The target was a DNA-binding PadR family transcriptional regulator.

Target sequence: MKDDTTESGDAHSCDPAGNPAHFPSTVAPPADEDPTLATHEQELRRGTVVFASLVACRSPQYGYSLLSTLTEAGIPTEANTLYPLLRRLEKQGLLTAEWNTEQTRPRKYYTVTDKGAEVADRLHSHWLALNSSITTLWKEGTR

Starting binder: SDDEMAVRVARSLLERLGRETKDPEIRRRAERALRALERFAREGRFDAIDQVADQPYYEPALVVIEAAAQ

Folding the sequences together gives this model.
């Protein structure tokens, strides 16, 4: 008989795993992850990273500061994804980049262009519309 | 150009590491990293070079380029 344990949504009912004298071990997550799910999660996140990067670059950002900003916003991004994205956005004219070499730490700073800000505004509207559409489908499917 | 500047900055970090380290193993790693940097530039992997150049210190830059070379 299958287990009908439901994990949908964040359950905030605090039921400690009991108070036995034995403390449960902190175990690393299972080594196996579903590579199909991981692929689709990456693809979902990738579109968000573009929008988030343009928004964050309304203030000048270098690559490492942008990684930190995105992580703090709850959209963690790997460097090997972000640095190619920054170059692509620069080539598309959505970001502009300037080297600051007047300090002992030369940095390449990215700032959103007028075109990039317009794209970010359009992506924001598209995200809101998509979120609404998906939410409607989800509610219909769970009736 | 941006490409030339990124290479120049990344090279400077790695060359400084090779000059200042007292550890012969780290010196050899820096020499390999400089060769990898030249290869990245020939292959057009300037996004990887940007990441190396973005590092604040030469030790993190070494780690970054070694990971990218894998």
């Amino acid at each position: 008989m299958k287990d009908d344990t439901t994990e949908s949504g964040d359950a905030h009912s605090c039921d400690p795993a009991g108070n036995p004298a034995h403390f449960p071990s902190t175990v690393a997550p299972p080594a196996d992850e579903d590579p199909t799910l991981a692929t689709h999660e990456q693809e979902l996140r990738r579109g968000t990273v573009v929008f988030a990067s343009l928004v964050a670059c309304r203030s000048p950002q270098y690559g490492y500061s942008l990684l930190s900003t995105l992580t703090e916003a709850g959209i963690p991004t790997e460097a090997n994804t972000l640095y190619p994205l920054l170059r692509r956005l620069e080539k598309q004219g959505l970001l502009t980049a300037e080297w600051n070499t007047e300090q002992t730490r030369p940095r390449k700073y990215y700032t959103v262009t007028d075109k990039g800000a317009e794209v970010a505004d359009r992506l924001h509207s598209h995200w809101l519309a998509l979120n609404s559409s998906i939410t409607t489908l989800w509610k219909e499917g769970t009736r | 150009s941006d490409d030339e500047m990124a290479v120049r900055v990344a090279r400077s970090l790695l060359e400084r590491l090779g000059r200042e380290t007292k550890d012969p193993e780290i010196r050899r790693r820096a020499e390999r990293a400089l060769r990898a940097l030249e290869r990245f530039a020939r292959e057009g992997r300037f996004d990887a070079i940007d990441q190396v150049a973005d590092q604040p210190y030469y030790e993190p830059a070494l780690v970054v380029i070694e990971a990218a070379a894998q």

All structures and outcomes below are model predictions, and none was tested experimentally.

## Step 1

Binding was modelled for M5->D + D54->L, which hurt it badly. No reliable pose emerged. Binder M5, in helix 1, had rested on target W99. D54, in helix 3, had hydrogen-bonded to target Y83 and the Y64 and R107 backbones, and formed a salt bridge with R107. Leucine's side chain cannot make polar bonds, a plausible cause, though neither swap was isolated.

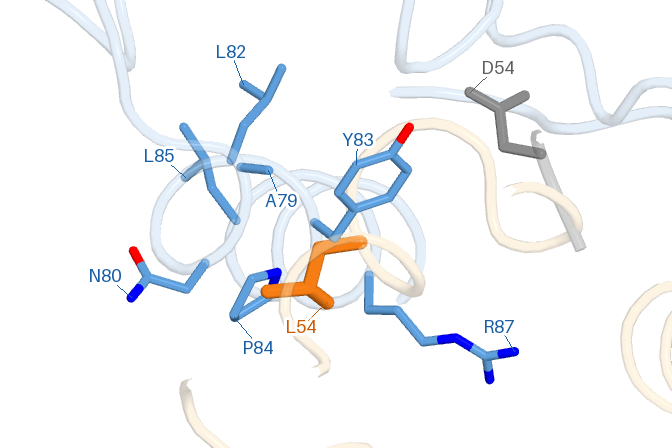
D54->L overlaid near target Y83, P84 and R87, with the old side chain gray, the new one orange and target residues blue. These views use one predicted model apiece and draw its polar contacts as dashes; the text goes by what most predictions agree on, which may be fewer bonds.

## Step 2

The predicted interface for D47->Y was likely worse than that of the running best. In helix 3, the aspartate had lain against target Y83 and P84. Tyrosine kept only P84 and the binder shifted, suggesting that the ring fitted poorly.

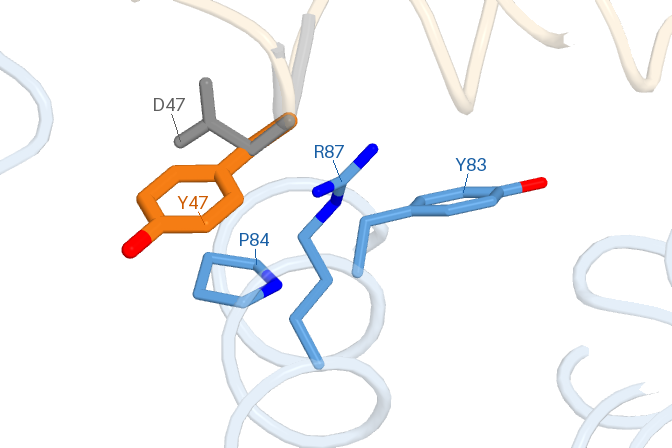
D47->Y beside target Y83, P84 and R87.

## Step 3

According to the prediction, D2->S made the binder better at holding the target. The helix 1 aspartate had paired with target K108 but sat near the like-charged E90. Serine hydrogen-bonded to target W99 and K108, and probably relieved that repulsion. This became the running best.

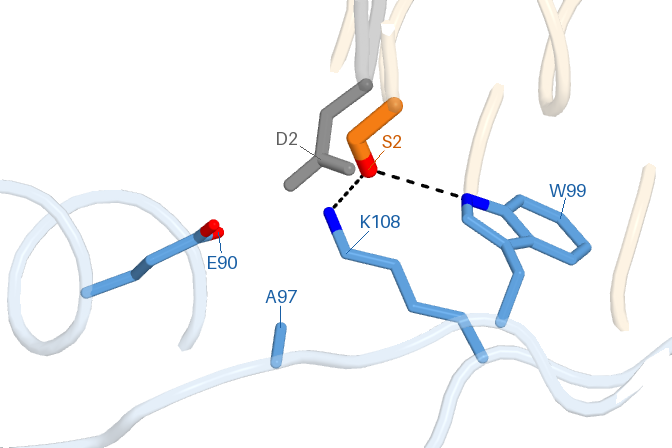
D2->S among target E90, W99 and K108.

## Step 4

Logged D47->E + D50->T. Predicted affinity: about the same. In helix 3, position 47 extended its reach from target P84 to Y83 and R87. Position 50 traded salt bridges with target R87 and K108 for packing on Y83. Gain and loss may have cancelled, and neither swap was kept.

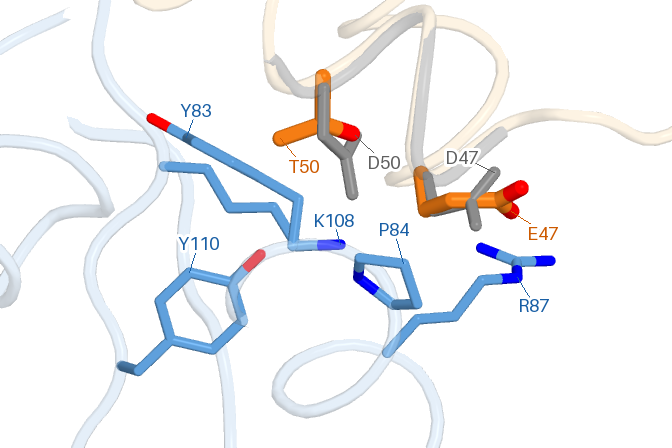
D47->E + D50->T with target Y83, P84, R87 and K108.

## Step 5

With A6->L + Q51->M applied, binding was expected to go down. Leucine in helix 1 touched target W99, as alanine had. Methionine in helix 3 added target F23 and A79 to glutamine's Y83 contact, but binder D50 lost its salt bridge to target K108. The extra nonpolar contact perhaps failed to repay that loss.

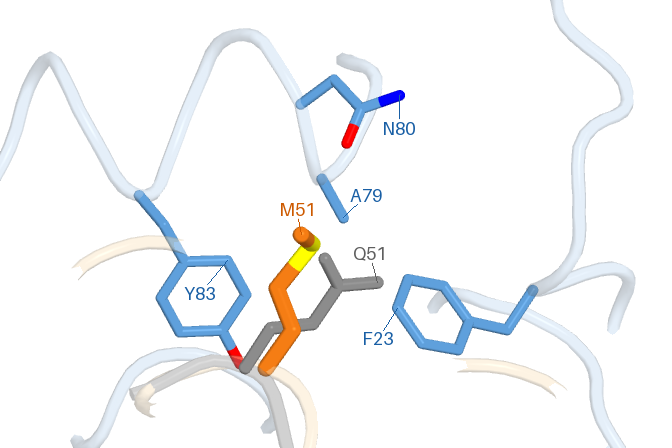
Q51->M near target F23, A79 and Y83.

## Step 6

Binding was modelled for F46->A + D47->N, which weakened it. Both helix 3 positions kept their partners, target R87 and P84 respectively, and asparagine added a hydrogen bond to R87. Removing a ring and a negative charge beside that arginine may have cost more than the bond returned.

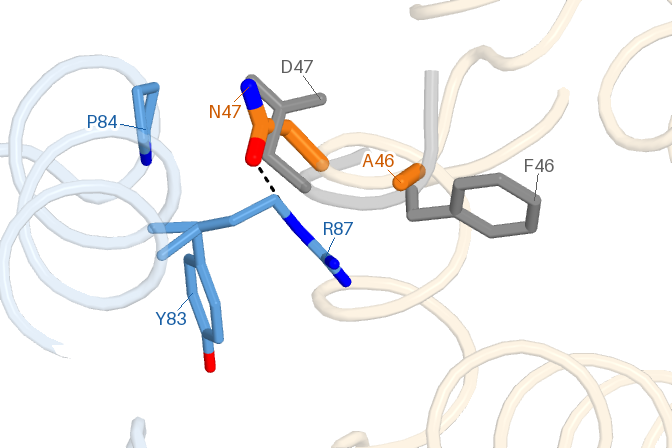
F46->A + D47->N beside target Y83, P84 and R87.

## Step 7

The predicted interface for D3->V + D54->E was far worse than that of the running best. Valine in helix 1 only grazed target R87, where aspartate had made a salt bridge. Glutamate at 54 lost the bonds to target R107 and the Y64 backbone, and binder D50 lost its R87 bridge too. Fewer charge pairs could explain the drop, but the swaps were not separated.

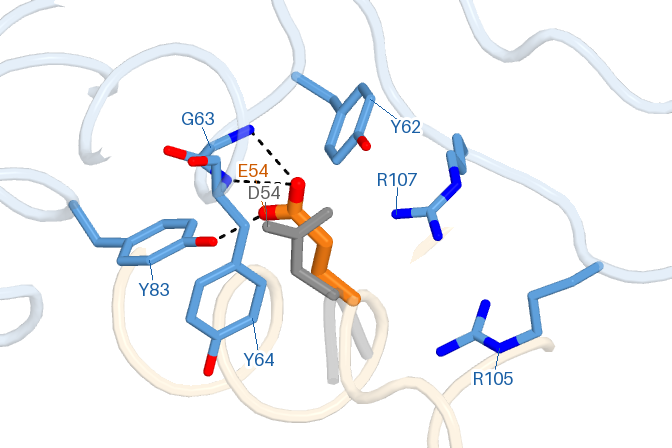
D54->E among target Y62, G63, Y64, Y83 and R107.

## Step 8

According to the prediction, M5->D + A53->S left the binder worse at holding the target. Position 5 still met target W99, and position 53, in helix 3, kept its backbone hydrogen bond to target R105. The unchanged contacts gave no explanation, although aspartate is generally a poorer partner than methionine for a tryptophan face.

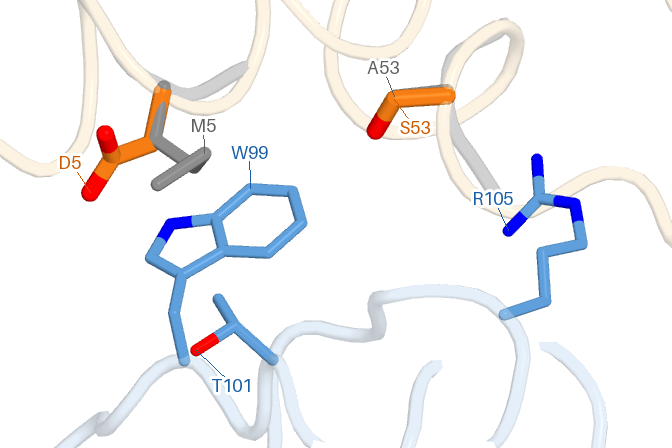
M5->D + A53->S with target W99, T101 and R105.

## Step 9

Logged F40->L + Q55->F. Predicted affinity: worsened. Position 40, in helix 2, had no lasting target contact either way. Loop position 55 kept its backbone bond to target R105 and gained packing on target F23, while the binder moved. Either the new ring or altered packing within the binder might have been responsible.

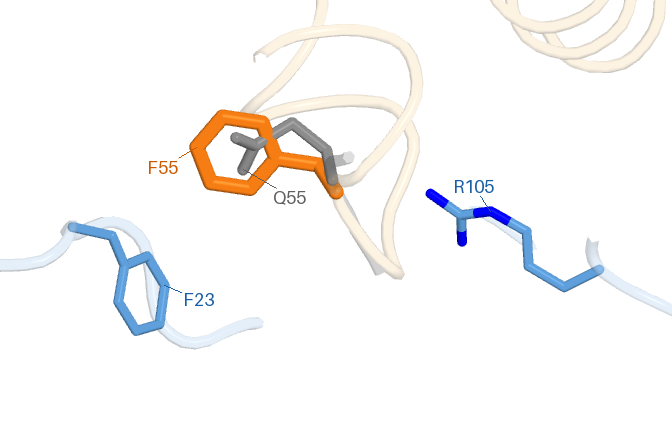
Q55->F near target F23 and R105.

## Step 10

With D54->E applied alone, binding was expected to fall sharply. Glutamate retained the hydrogen bonds to target G63, Y64 and Y83 and the R107 salt bridge, while its backbone bond moved from R107 to R105. So similar a network hardly explained the size of the loss. The site probably suited aspartate's shorter reach, making charge alone insufficient.

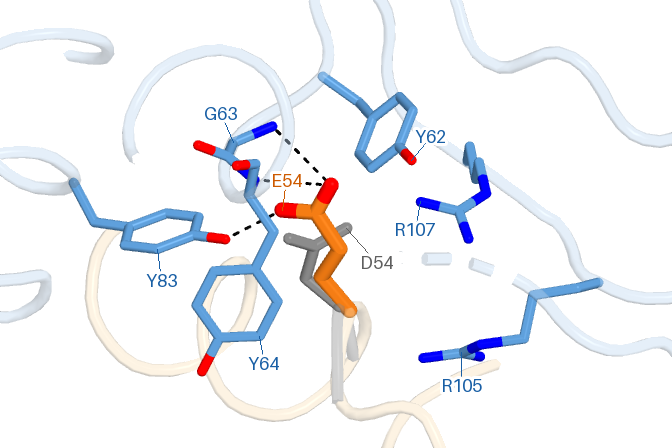
D54->E with target G63, Y64, Y83, R105 and R107.

## Step 11

Binding was modelled for A6->R, which hurt it severely. Alanine had sat against target W99, and with arginine the binder found no dependable placement. A long, positive side chain was probably unwelcome so near target R87 and K108.

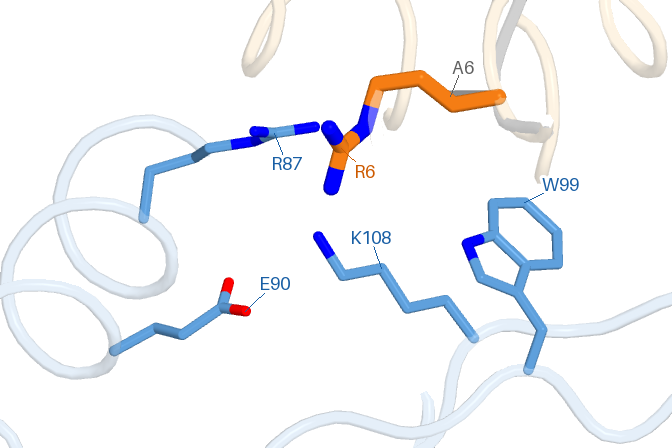
A6->R overlaid near target R87, E90, W99 and K108.

## Step 12

The predicted interface for S2->G + D50->Y was much worse than that of the running best. Glycine gave up serine's hydrogen bonds to target W99 and K108. Tyrosine lay against target Y83, W99 and K108 and hydrogen-bonded to K108, but both salt bridges at 50 vanished and the pose changed. Added bulk apparently could not replace the polar bonds lost at the two sites.

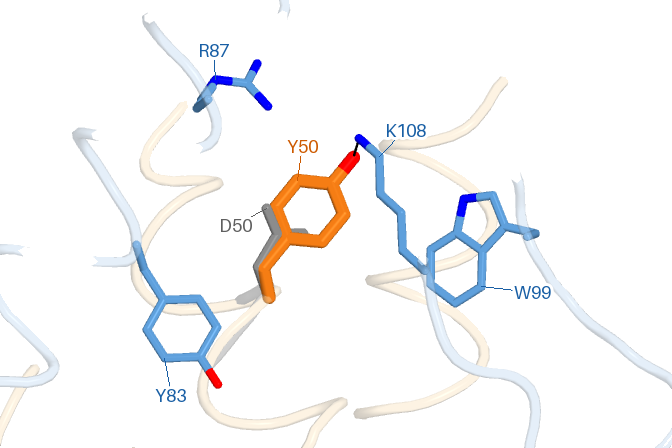
D50->Y among target Y83, R87, W99 and K108.

## Step 13

According to the prediction, D47->L + D54->L made the binder far worse at holding the target. No credible pose remained. D47 had only leaned on target P84, whereas D54 had supported a whole polar network. The resemblance to step 1 pointed to leucine at 54, without proving it.

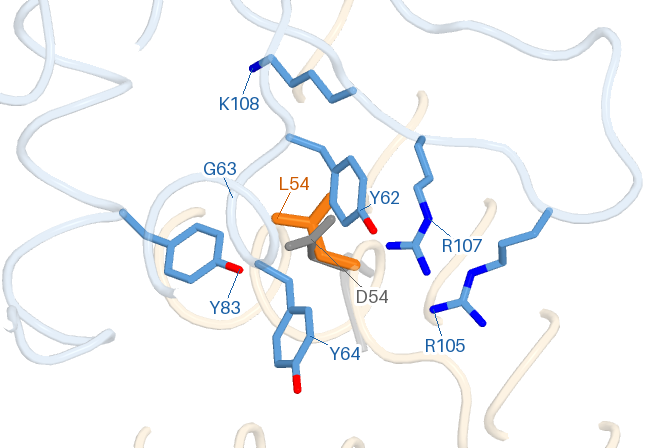
D54->L overlaid near target G63, Y64, Y83 and R107.

## Step 14

Logged R16->E + D50->E. Predicted affinity: improved. Position 16, in helix 1, went from no stable contact to a salt bridge with target R105. Glutamate at 50 kept the bridges to target R87 and K108, packed against both and hydrogen-bonded to target Y110. Charge matching and longer reach may each have helped, and both swaps entered the running best.

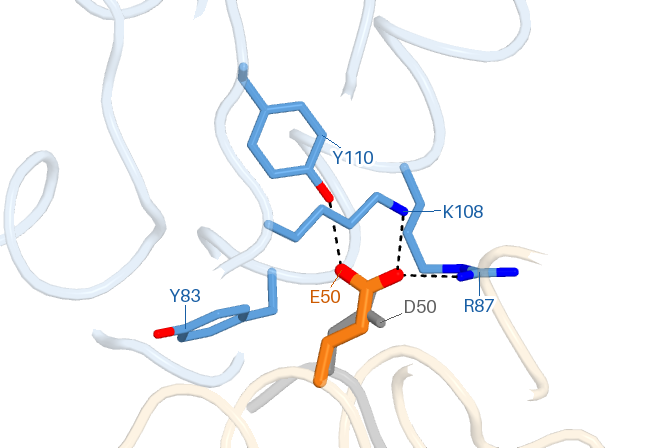
D50->E with target Y83, R87, K108 and Y110.

## Step 15

With M5->Q + Y57->T applied, binding was expected to stay roughly flat. Glutamine rested on target W99 as methionine had, suggesting that a long, neutral side chain sufficed. In the loop, threonine just brushed target R105, where tyrosine had made no regular contact. The pair was not kept.

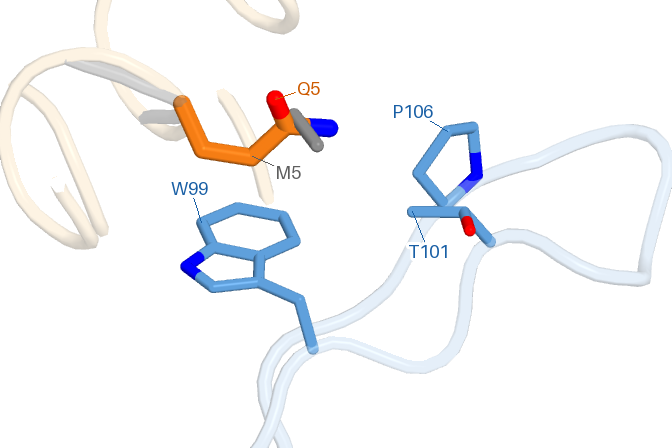
M5->Q near target W99, T101 and P106.

## Step 16

Binding was modelled for A6->F + Y57->T, which helped it. Phenylalanine packed against target K108 as well as W99, while T57 again only skimmed target R105. The binder resettled: S2 gained packing on W99 and K108 but lost its backbone bond to W99, and V9 moved from W99 to R105. An aromatic ring suits tryptophan and lysine neighbors, so F6 was the likelier contributor, though it was never tried alone. Both swaps joined the running best.

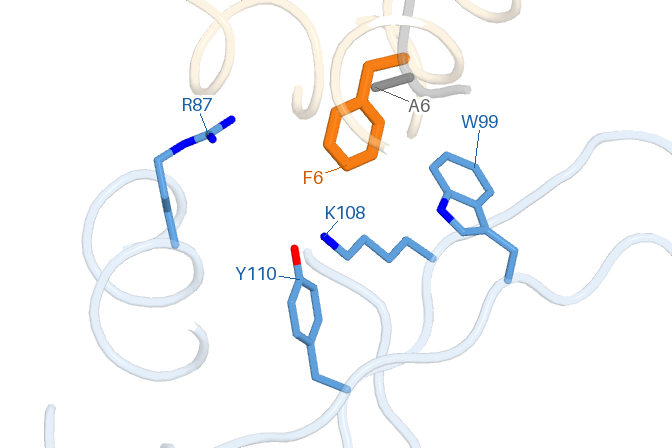
A6->F among target R87, W99, K108 and Y110.

## Step 17

The predicted interface for L13->F + Q51->Y was likely worse than that of the running best. Position 13, in helix 1, stayed against target R105. Tyrosine at 51 added target F23 and Y64 to glutamine's A79 and Y83 contacts. These gains did not explain the decline, but as in step 5, reaching F23 from 51 came with no net benefit.

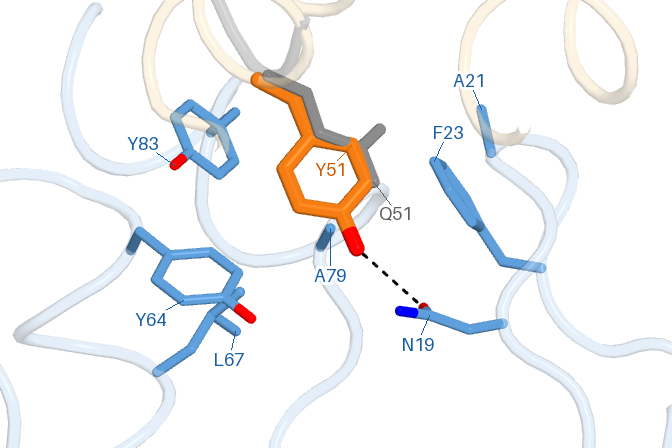
Q51->Y near target F23, Y64, A79 and Y83.

## Step 18

According to the prediction, V9->P made the binder much worse at holding the target. Valine had packed on target R105 and P106, and proline kept only P106. The binder shifted and S2 lost its hold on target K108. Proline lacks a backbone NH and probably distorted helix 1.

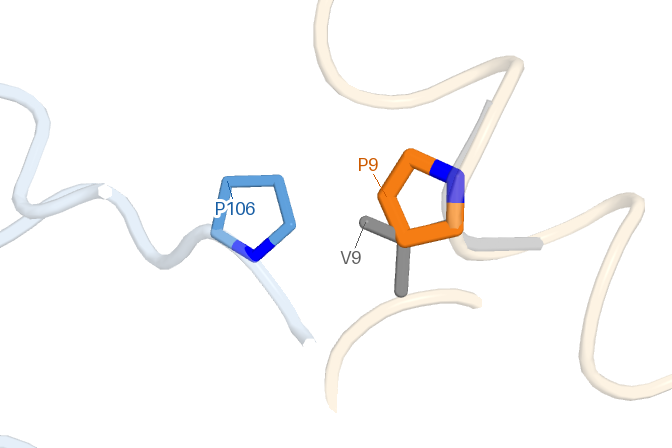
V9->P beside target P106.

## The final design

The best design came from step 16 and carried D2->S + A6->F + R16->E + D50->E + Y57->T. It was predicted to bind far better than the start, with a confidently modelled interface.

Final binder: SSDEMFVRVARSLLEELGRETKDPEIRRRAERALRALERFAREGRFDAIEQVADQPTYEPALVVIEAAAQ

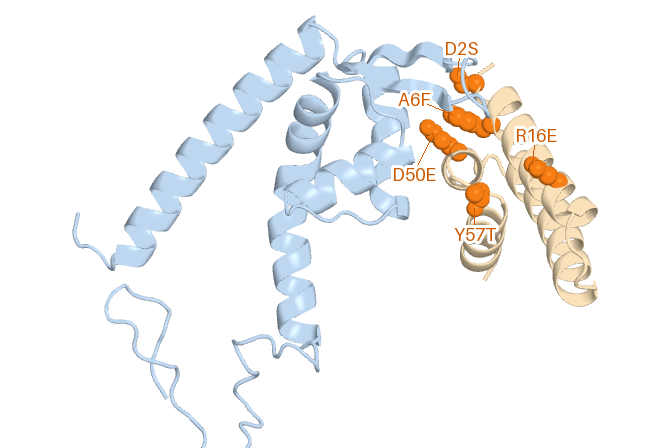
The final complex, with the target pale blue, the binder pale orange and side chains that differ from the start as orange spheres.

## What the target wanted

The predictions favored aspartate at binder position 54, hydrogen-bonded to target Y83 and the backbones of G63, Y64 and R107. Every variant that replaced it fared far worse, even with glutamate alone. Around it, binder D47 and Q51 packed on target Y83, while the backbones of loop residues Q55 and P56 bonded to target R105.

Along binder helix 1, they favored a small, neutral hydrogen-bonding residue at 2, a long uncharged one at 5 and probably an aromatic at 6, all against target W99. Nonpolar V9 and L13 covered target R105.

Acidic binder residues suited the target's basic patches, with D3 pairing with target R87. Glutamates at 16 and 50 were favored as a pair, although their salt bridges did not persist in the final model, where E50 met target Y83 and Y110.

The predictions argued against arginine at 6, proline at 9, tyrosine at 47 and a negative charge at 2, near target E90. Larger hydrophobic residues at 51 or 55 reached target F23, but appeared only in paired swaps that were predicted to bind less well.